Student: A lone tryptophan sits in a loop at the edge of this largely helical site. The target is an organic hydroperoxide resistance transcriptional regulator from Burkholderiales, and the design is a 66-residue minibinder with two helices.

Target: MLEAELRRLAAFRVALRQFEFFSEQVSGKLGLTSQQYQALLVTLGDEGAVPFTLKVLAQKLNIKHNSAVGLVDRIEQLGLVVRRSCEDDRRSVRVELTARGKMVLNQLAIQHRRELHRVAPEFGRYFRHFARTVDETEWREPPRRGRKPAA

Starting binder: MKKKKKSSMKKIIMILAIIIKIKKYLAKAFAKFLLGPSPNSKKTKKQARRLIKEAEKAFKELPKSD

Co-folded model of the target and the binder:
Amino acid sequence: MLEAELRRLAAFRVALRQFEFFSEQVSGKLGLTSQQYQALLVTLGDEGAVPFTLKVLAQKLNIKHNSAVGLVDRIEQLGLVVRRSCEDDRRSVRVELTARGKMVLNQLAIQHRRELHRVAPEFGRYFRHFARTVDETEWREPPRRGRKPAA
Amino acid sequence: MKKKKKSSMKKIIMILAIIIKIKKYLAKAFAKFLLGPSPNSKKTKKQARRLIKEAEKAFKELPKSD
Repeated sequence: MLEAELRRLAAFRVALRQFEFFSEQVSGKLGLTSQQYQALLVTLGDEGAVPFTLKVLAQKLNIKHNSAVGLVDRIEQLGLVVRRSCEDDRRSVRVELTARGKMVLNQLAIQHRRELHRVAPEFGRYFRHFARTVDETEWREPPRRGRKPAA
Repeated sequence: MKKKKKSSMKKIIMILAIIIKIKKYLAKAFAKFLLGPSPNSKKTKKQARRLIKEAEKAFKELPKSD
């Protein structure tokens, strides 16, 4: 069980890296790094009621705040996002896609469509297997030896 | 242009965003698995399960090229 799951995760990581390489090539044709592309994607996903701040962007990308500042500087220089101050907290900076940013994301989606169809059967099999594995490993954390003394 | 094209593009963008989230969770799960820290935290495992199920559904609903 454990060794087979490690092999499956490793195989999925290889497949994911190959897809990521494709995304880097497509983004590069539009003058974007992979991280800039990812920033645009997560910014679009949060155009809802909750303010999308630099802190939220850093959290979604799993990067440090200073890295998020520099990243937003670069995509703002490209005209893809704008910074806005929050009216209820002027120290908080909101990030919003411009019309050009939305257009660039749509162009990236067009370029990814065929590749997503190509990988979908393999990725679907991985996701179905992982979903079953998570369900089958609904294992409770065992009591620690010092947590509750045996009577 | 057809409105079908706009809806199809939004689904593609959503799938791409899900893939980014899955990459993040796979990195965390792999590290915890190899380093052997605490067994599966209930919150992290629930989030991973939800995300995996979302990905499975999204790939099922991937717009066909028509």

How is each trial judged?

Tutor: Against the parent sequence, meaning the best design so far. Structures and outcomes alike are computed, with each verdict resting on a predicted interface score rather than an assay.

Student: What does Ser41 to Arg do in the binder's connecting loop?

Tutor: It leaves the score about level, so the parent sequence stays. Neither side chain makes steady contact with the target.

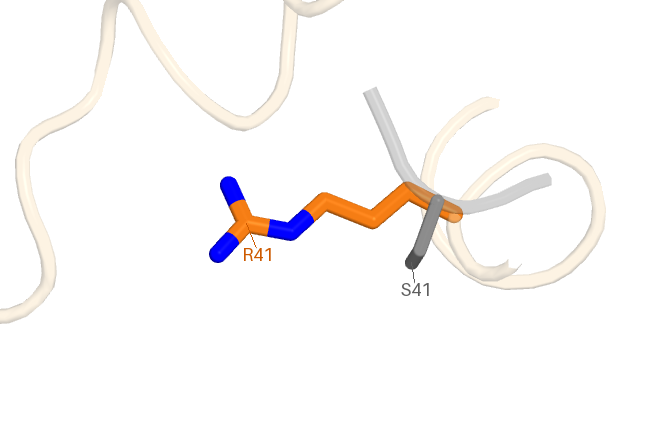
Binder Ser41 to Arg, old side chain gray and new orange, with no target residue (blue in other close-ups) near enough to draw. Dashes in these pictures mark polar contacts in a single prediction; the text follows the consensus of the predictions, so the two can differ.

Student: What about Leu16 to Val in helix 1, Phe59 to Tyr in helix 2 and Ser65 to Lys in the tail?

Tutor: That is a large predicted loss. Binder Leu16 originally rests against target Phe19, Leu41, His112 and Leu116, and binder Phe59 against Leu116, Ala120, Phe123 and Phe127, while Ser65 hardly reaches the target. The variant cannot be placed reliably. Shortening one hydrophobic side chain and adding a hydroxyl to another may spoil their fit.

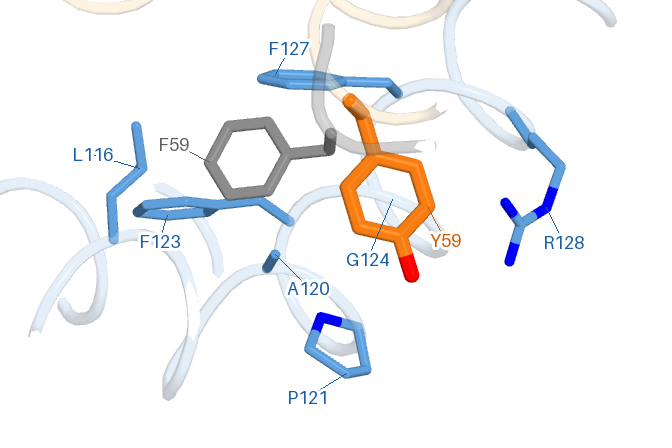
Binder Phe59 to Tyr, with target Leu116, Ala120, Phe123 and Phe127.

Student: And Ile13 to Tyr in helix 1, with Glu56 to Leu in helix 2?

Tutor: This is a better predicted binder, and both replacements carry forward. Tyr13 keeps the packing against target Leu41, Leu44, Leu105 and Ala109 and adds a hydrogen bond to Asn106. Binder Leu56 retains target Arg128 and also reaches the nonpolar ring of Phe127. Either could account for the gain.

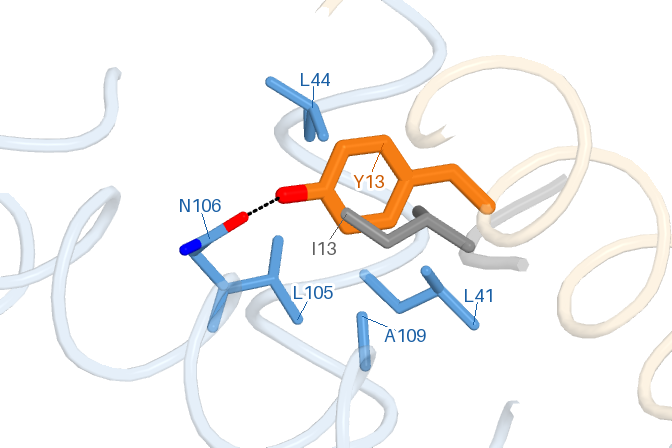
Binder Ile13 to Tyr, with target Leu41, Leu44, Leu105, Asn106 and Ala109.

Student: How does Ile52 to Thr fare in helix 2?

Tutor: It is far inferior by the score. Isoleucine lies against target Phe127, Phe130 and Ala131, whereas threonine yields no dependable arrangement. This nonpolar patch probably offers a hydroxyl nothing in return for the water it sheds.

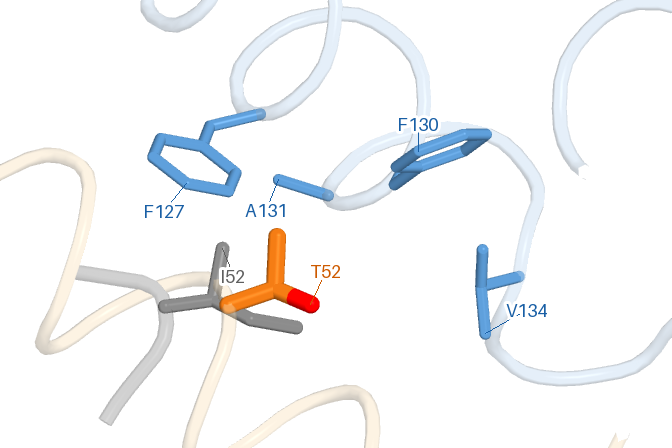
Binder Ile52 to Thr, with target Phe127, Phe130, Ala131 and Val134.

Student: What comes of Ile20 to Phe and Ala31 to Glu in helix 1, plus Ala48 to Val in helix 2?

Tutor: A predicted gain, giving a new parent sequence. Where isoleucine meets target Gln38, Leu41 and Val42, the broader ring spans Phe19, Ser23, Tyr37, Gln38, Leu41 and His112. Binder Glu31 adds a salt bridge to target Arg13, and binder Val48 newly reaches target Val134. The binder also shifts, and no single replacement can take the credit.

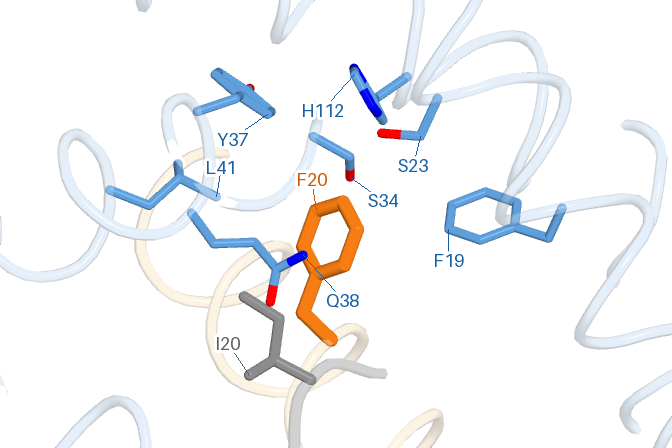
Binder Ile20 to Phe, with target Phe19, Tyr37, Gln38, Leu41 and His112.

Student: Suppose helix 1 takes Lys23 to Tyr, Lys24 to Tyr and Phe33 to Trp?

Tutor: The result is expected to be a weaker binder. Position 23 loses its salt bridge to target Glu20, and position 24 trades a hydrogen bond to the target's Leu61 backbone for one to Asn62. The tryptophan adds target Thr133 to Val134 and Thr137. Lost charge pairing or extra bulk may be responsible.

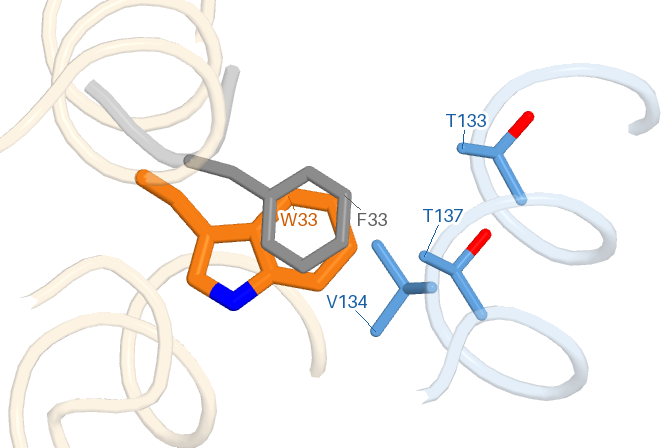
Binder Phe33 to Trp, with target Thr133, Val134 and Thr137.

Student: And Phe20 to Asn and Ala27 to Glu in helix 1, with Ser41 to Ile in the loop?

Tutor: They make a poorer predicted binder. Glu27 pairs with target Arg13 and the isoleucine meets target Trp139, but the binder moves, and its Asn20 holds none of the ring's contacts steadily. That lost packing plausibly outweighs the additions.

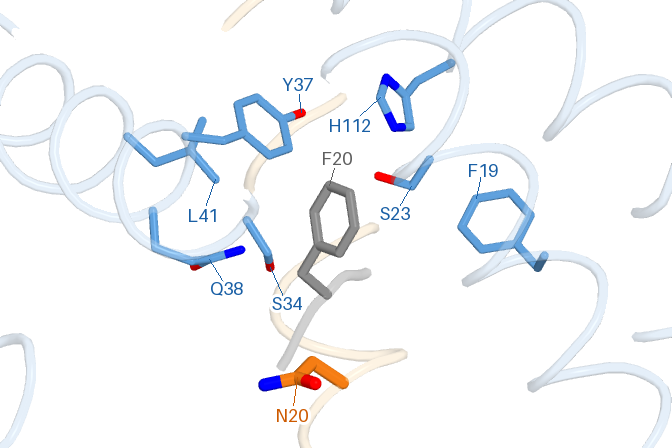
Binder Phe20 to Asn, with target Phe19, Tyr37, Gln38, Leu41 and His112.

Student: What does Ile12 to Leu do in helix 1?

Tutor: It is superior by the score and is kept. Leucine holds on to target Arg113 and adds Ala109. The two side chains are the same size, so the different branching presumably suits this surface.

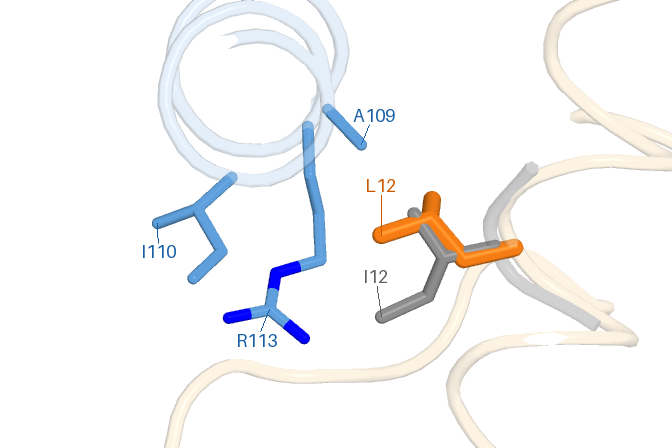
Binder Ile12 to Leu, with target Ala109, Ile110 and Arg113.

Student: How about Phe20 to Val and Glu31 to Lys, with Arg49 to Asn in helix 2?

Tutor: The predicted loss is large, and no reliable complex emerges. The replacements remove the ring at binder position 20, put a positive charge where glutamate pairs with target Arg13, and take away the arginine that bridges to target Asp135 and Glu138. Any of these could contribute.

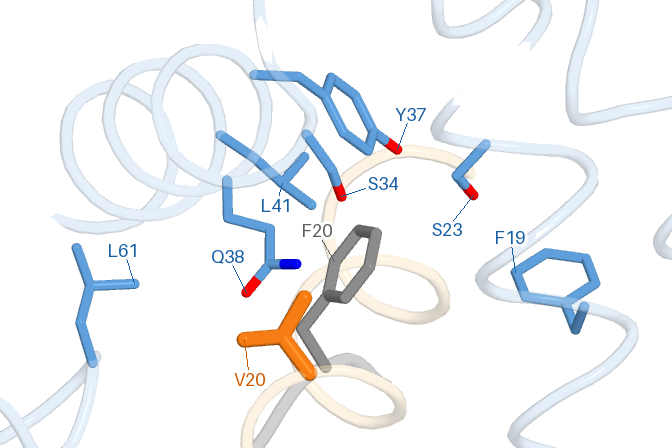
Binder Phe20 to Val, with target Phe19, Tyr37, Gln38 and Leu41.

Student: And Lys28 to Leu in helix 1?

Tutor: The score is essentially unchanged, and lysine stays. Both side chains only graze target Arg13, so their chemistry probably matters little.

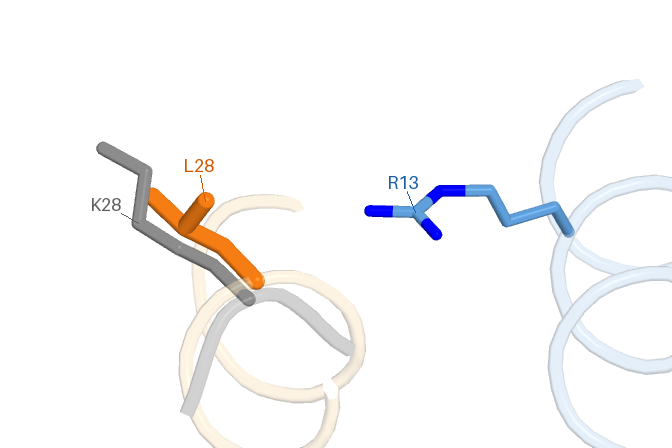
Binder Lys28 to Leu, with target Arg13.

Student: What happens with Leu56 to Phe in helix 2?

Tutor: It is expected to be a much weaker binder. The ring adds target Arg128 and Ala131 to leucine's contact with Phe127, but packing along helix 1 changes, and binder Phe20 loses target His112. Perhaps the bulk disturbs how the two helices sit on the target.

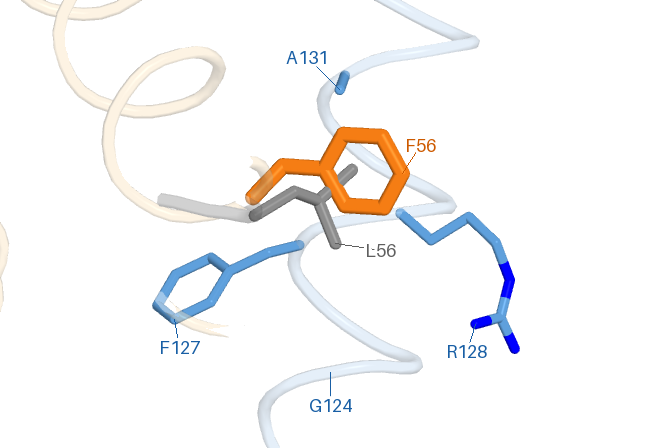
Binder Leu56 to Phe, with target Gly124, Phe127, Arg128 and Ala131.

Student: What about Ile52 to Val?

Tutor: It roughly ties with the parent sequence, which stays. Valine keeps target Phe127 while giving up Phe130 and Ala131. Since valine and threonine have similar shapes, the earlier loss with threonine probably reflects polarity more than size.

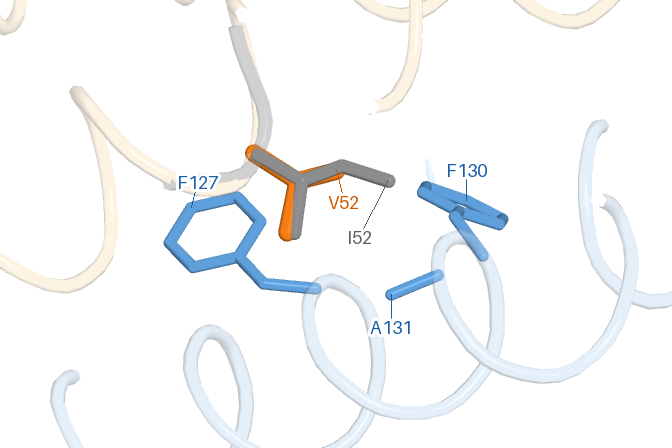
Binder Ile52 to Val, with target Phe127, Phe130 and Ala131.

Student: How does the binder's Leu16 to Gln turn out?

Tutor: Far inferior by the score. Glutamine keeps leucine's contacts with target Leu41, Ala109 and His112, and even forms hydrogen bonds to Tyr37 and the Ala109 backbone. Those bonds may not repay the cost of burying a polar amide.

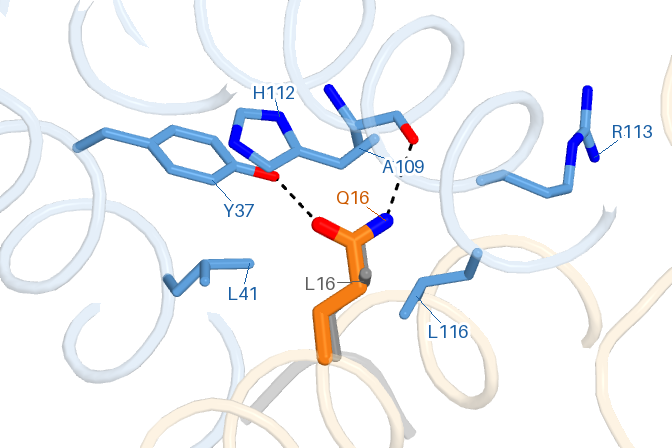
Binder Leu16 to Gln, with target Tyr37, Leu41, Ala109 and His112.

Student: And Tyr13 to Leu and Ala27 to Asn, with Leu62 to Trp in the tail?

Tutor: Together they give a much poorer predicted binder. Position 13 loses its hydrogen bond to target Asn106. Position 27 swaps packing on target Phe12 and Arg13 for a hydrogen bond to Arg13, and position 62 keeps target Leu116 and His117 but loses Arg113. The whole binder shifts, and the causes cannot be separated.

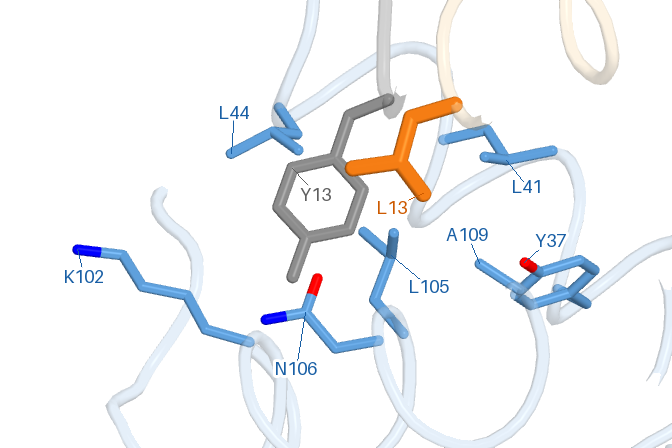
Binder Tyr13 to Leu, with target Leu41, Leu44, Leu105, Asn106 and Ala109.

Student: What about Lys23 to Leu and Leu35 to Ile in helix 1, with Arg49 to Leu?

Tutor: This trial is a predicted gain, and all three carry forward. Position 23 gives up its salt bridge to target Glu20 and reaches Phe123 and Phe127, while binder Lys24 takes over that pairing. Position 49 loses its bridges to target Asp135 and Glu138, keeps Val134 and adds Ala131. Position 35 still meets target Leu2 and Leu6. Added hydrophobic packing may more than compensate for the lost charges.

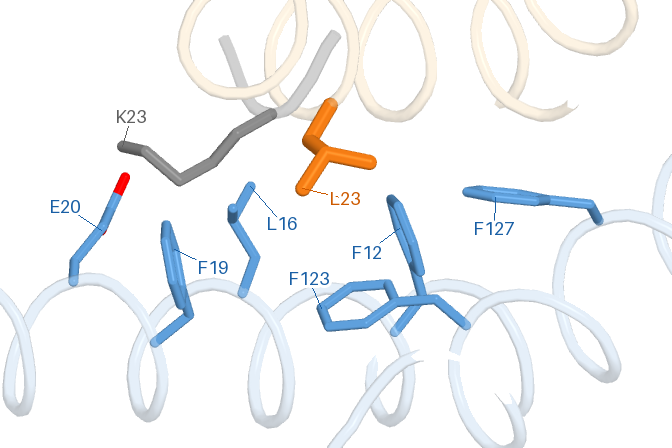
Binder Lys23 to Leu, with target Leu16, Glu20, Phe123 and Phe127.

Student: And Lys21 to Ile in helix 1, with Ser65 to Ile in the tail?

Tutor: There is no appreciable change by the score, so neither is kept. Position 21 still only brushes target Lys60. Binder Ile65 gains packing on target Arg114 and His117, while other contacts come and go, and the contacts alone do not explain the tie.

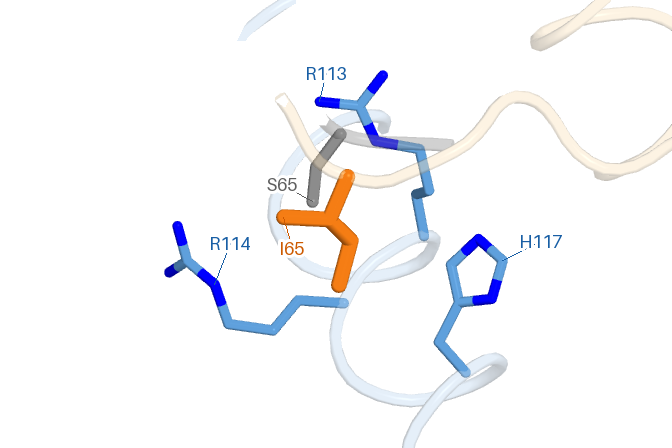
Binder Ser65 to Ile, with target Arg113, Arg114 and His117.

Student: Which design is best overall?

Tutor: The one carrying Leu12, Tyr13, Phe20, Leu23, Glu31, Ile35, Val48, Leu49 and Leu56. It is far superior to the start by the score, and its interface is confidently predicted.

Final binder: MKKKKKSSMKKLYMILAIIFKILKYLAKAFEKFLIGPSPNSKKTKKQVLRLIKEALKAFKELPKSD

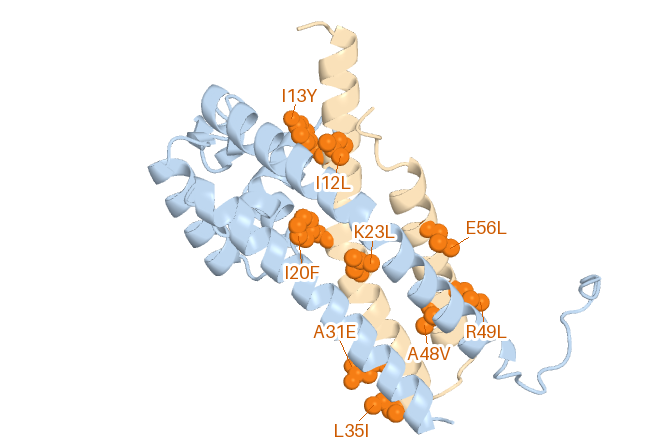
The final complex, target pale blue and binder pale orange, with side chains that differ from the start as orange spheres.

Student: So what does this target want from a binder?

Tutor: The predictions favor a long hydrophobic face across both helices. Single replacements give the clearest evidence: leucine over isoleucine at binder position 12, over glutamine at 16 and over phenylalanine at 56, and isoleucine or valine at 52, beside target Phe127.

Grouped replacements support the rest less directly. They favor binder Tyr13 near target Asn106, binder Phe20 between target Phe19 and Tyr37, and binder Phe59 against target Phe123 and Phe127. Aliphatic side chains seem to suit positions 23, 48 and 49, with binder Glu31 and Lys24 pairing with target Arg13 and Glu20, respectively.

The predictions disfavor polar side chains at binder positions 16 and 52, a bulky ring at 56 and, more tentatively, small side chains at 20. Extra contacts or hydrogen bonds do not ensure a predicted gain when a side chain's shape or polarity is mismatched to its patch.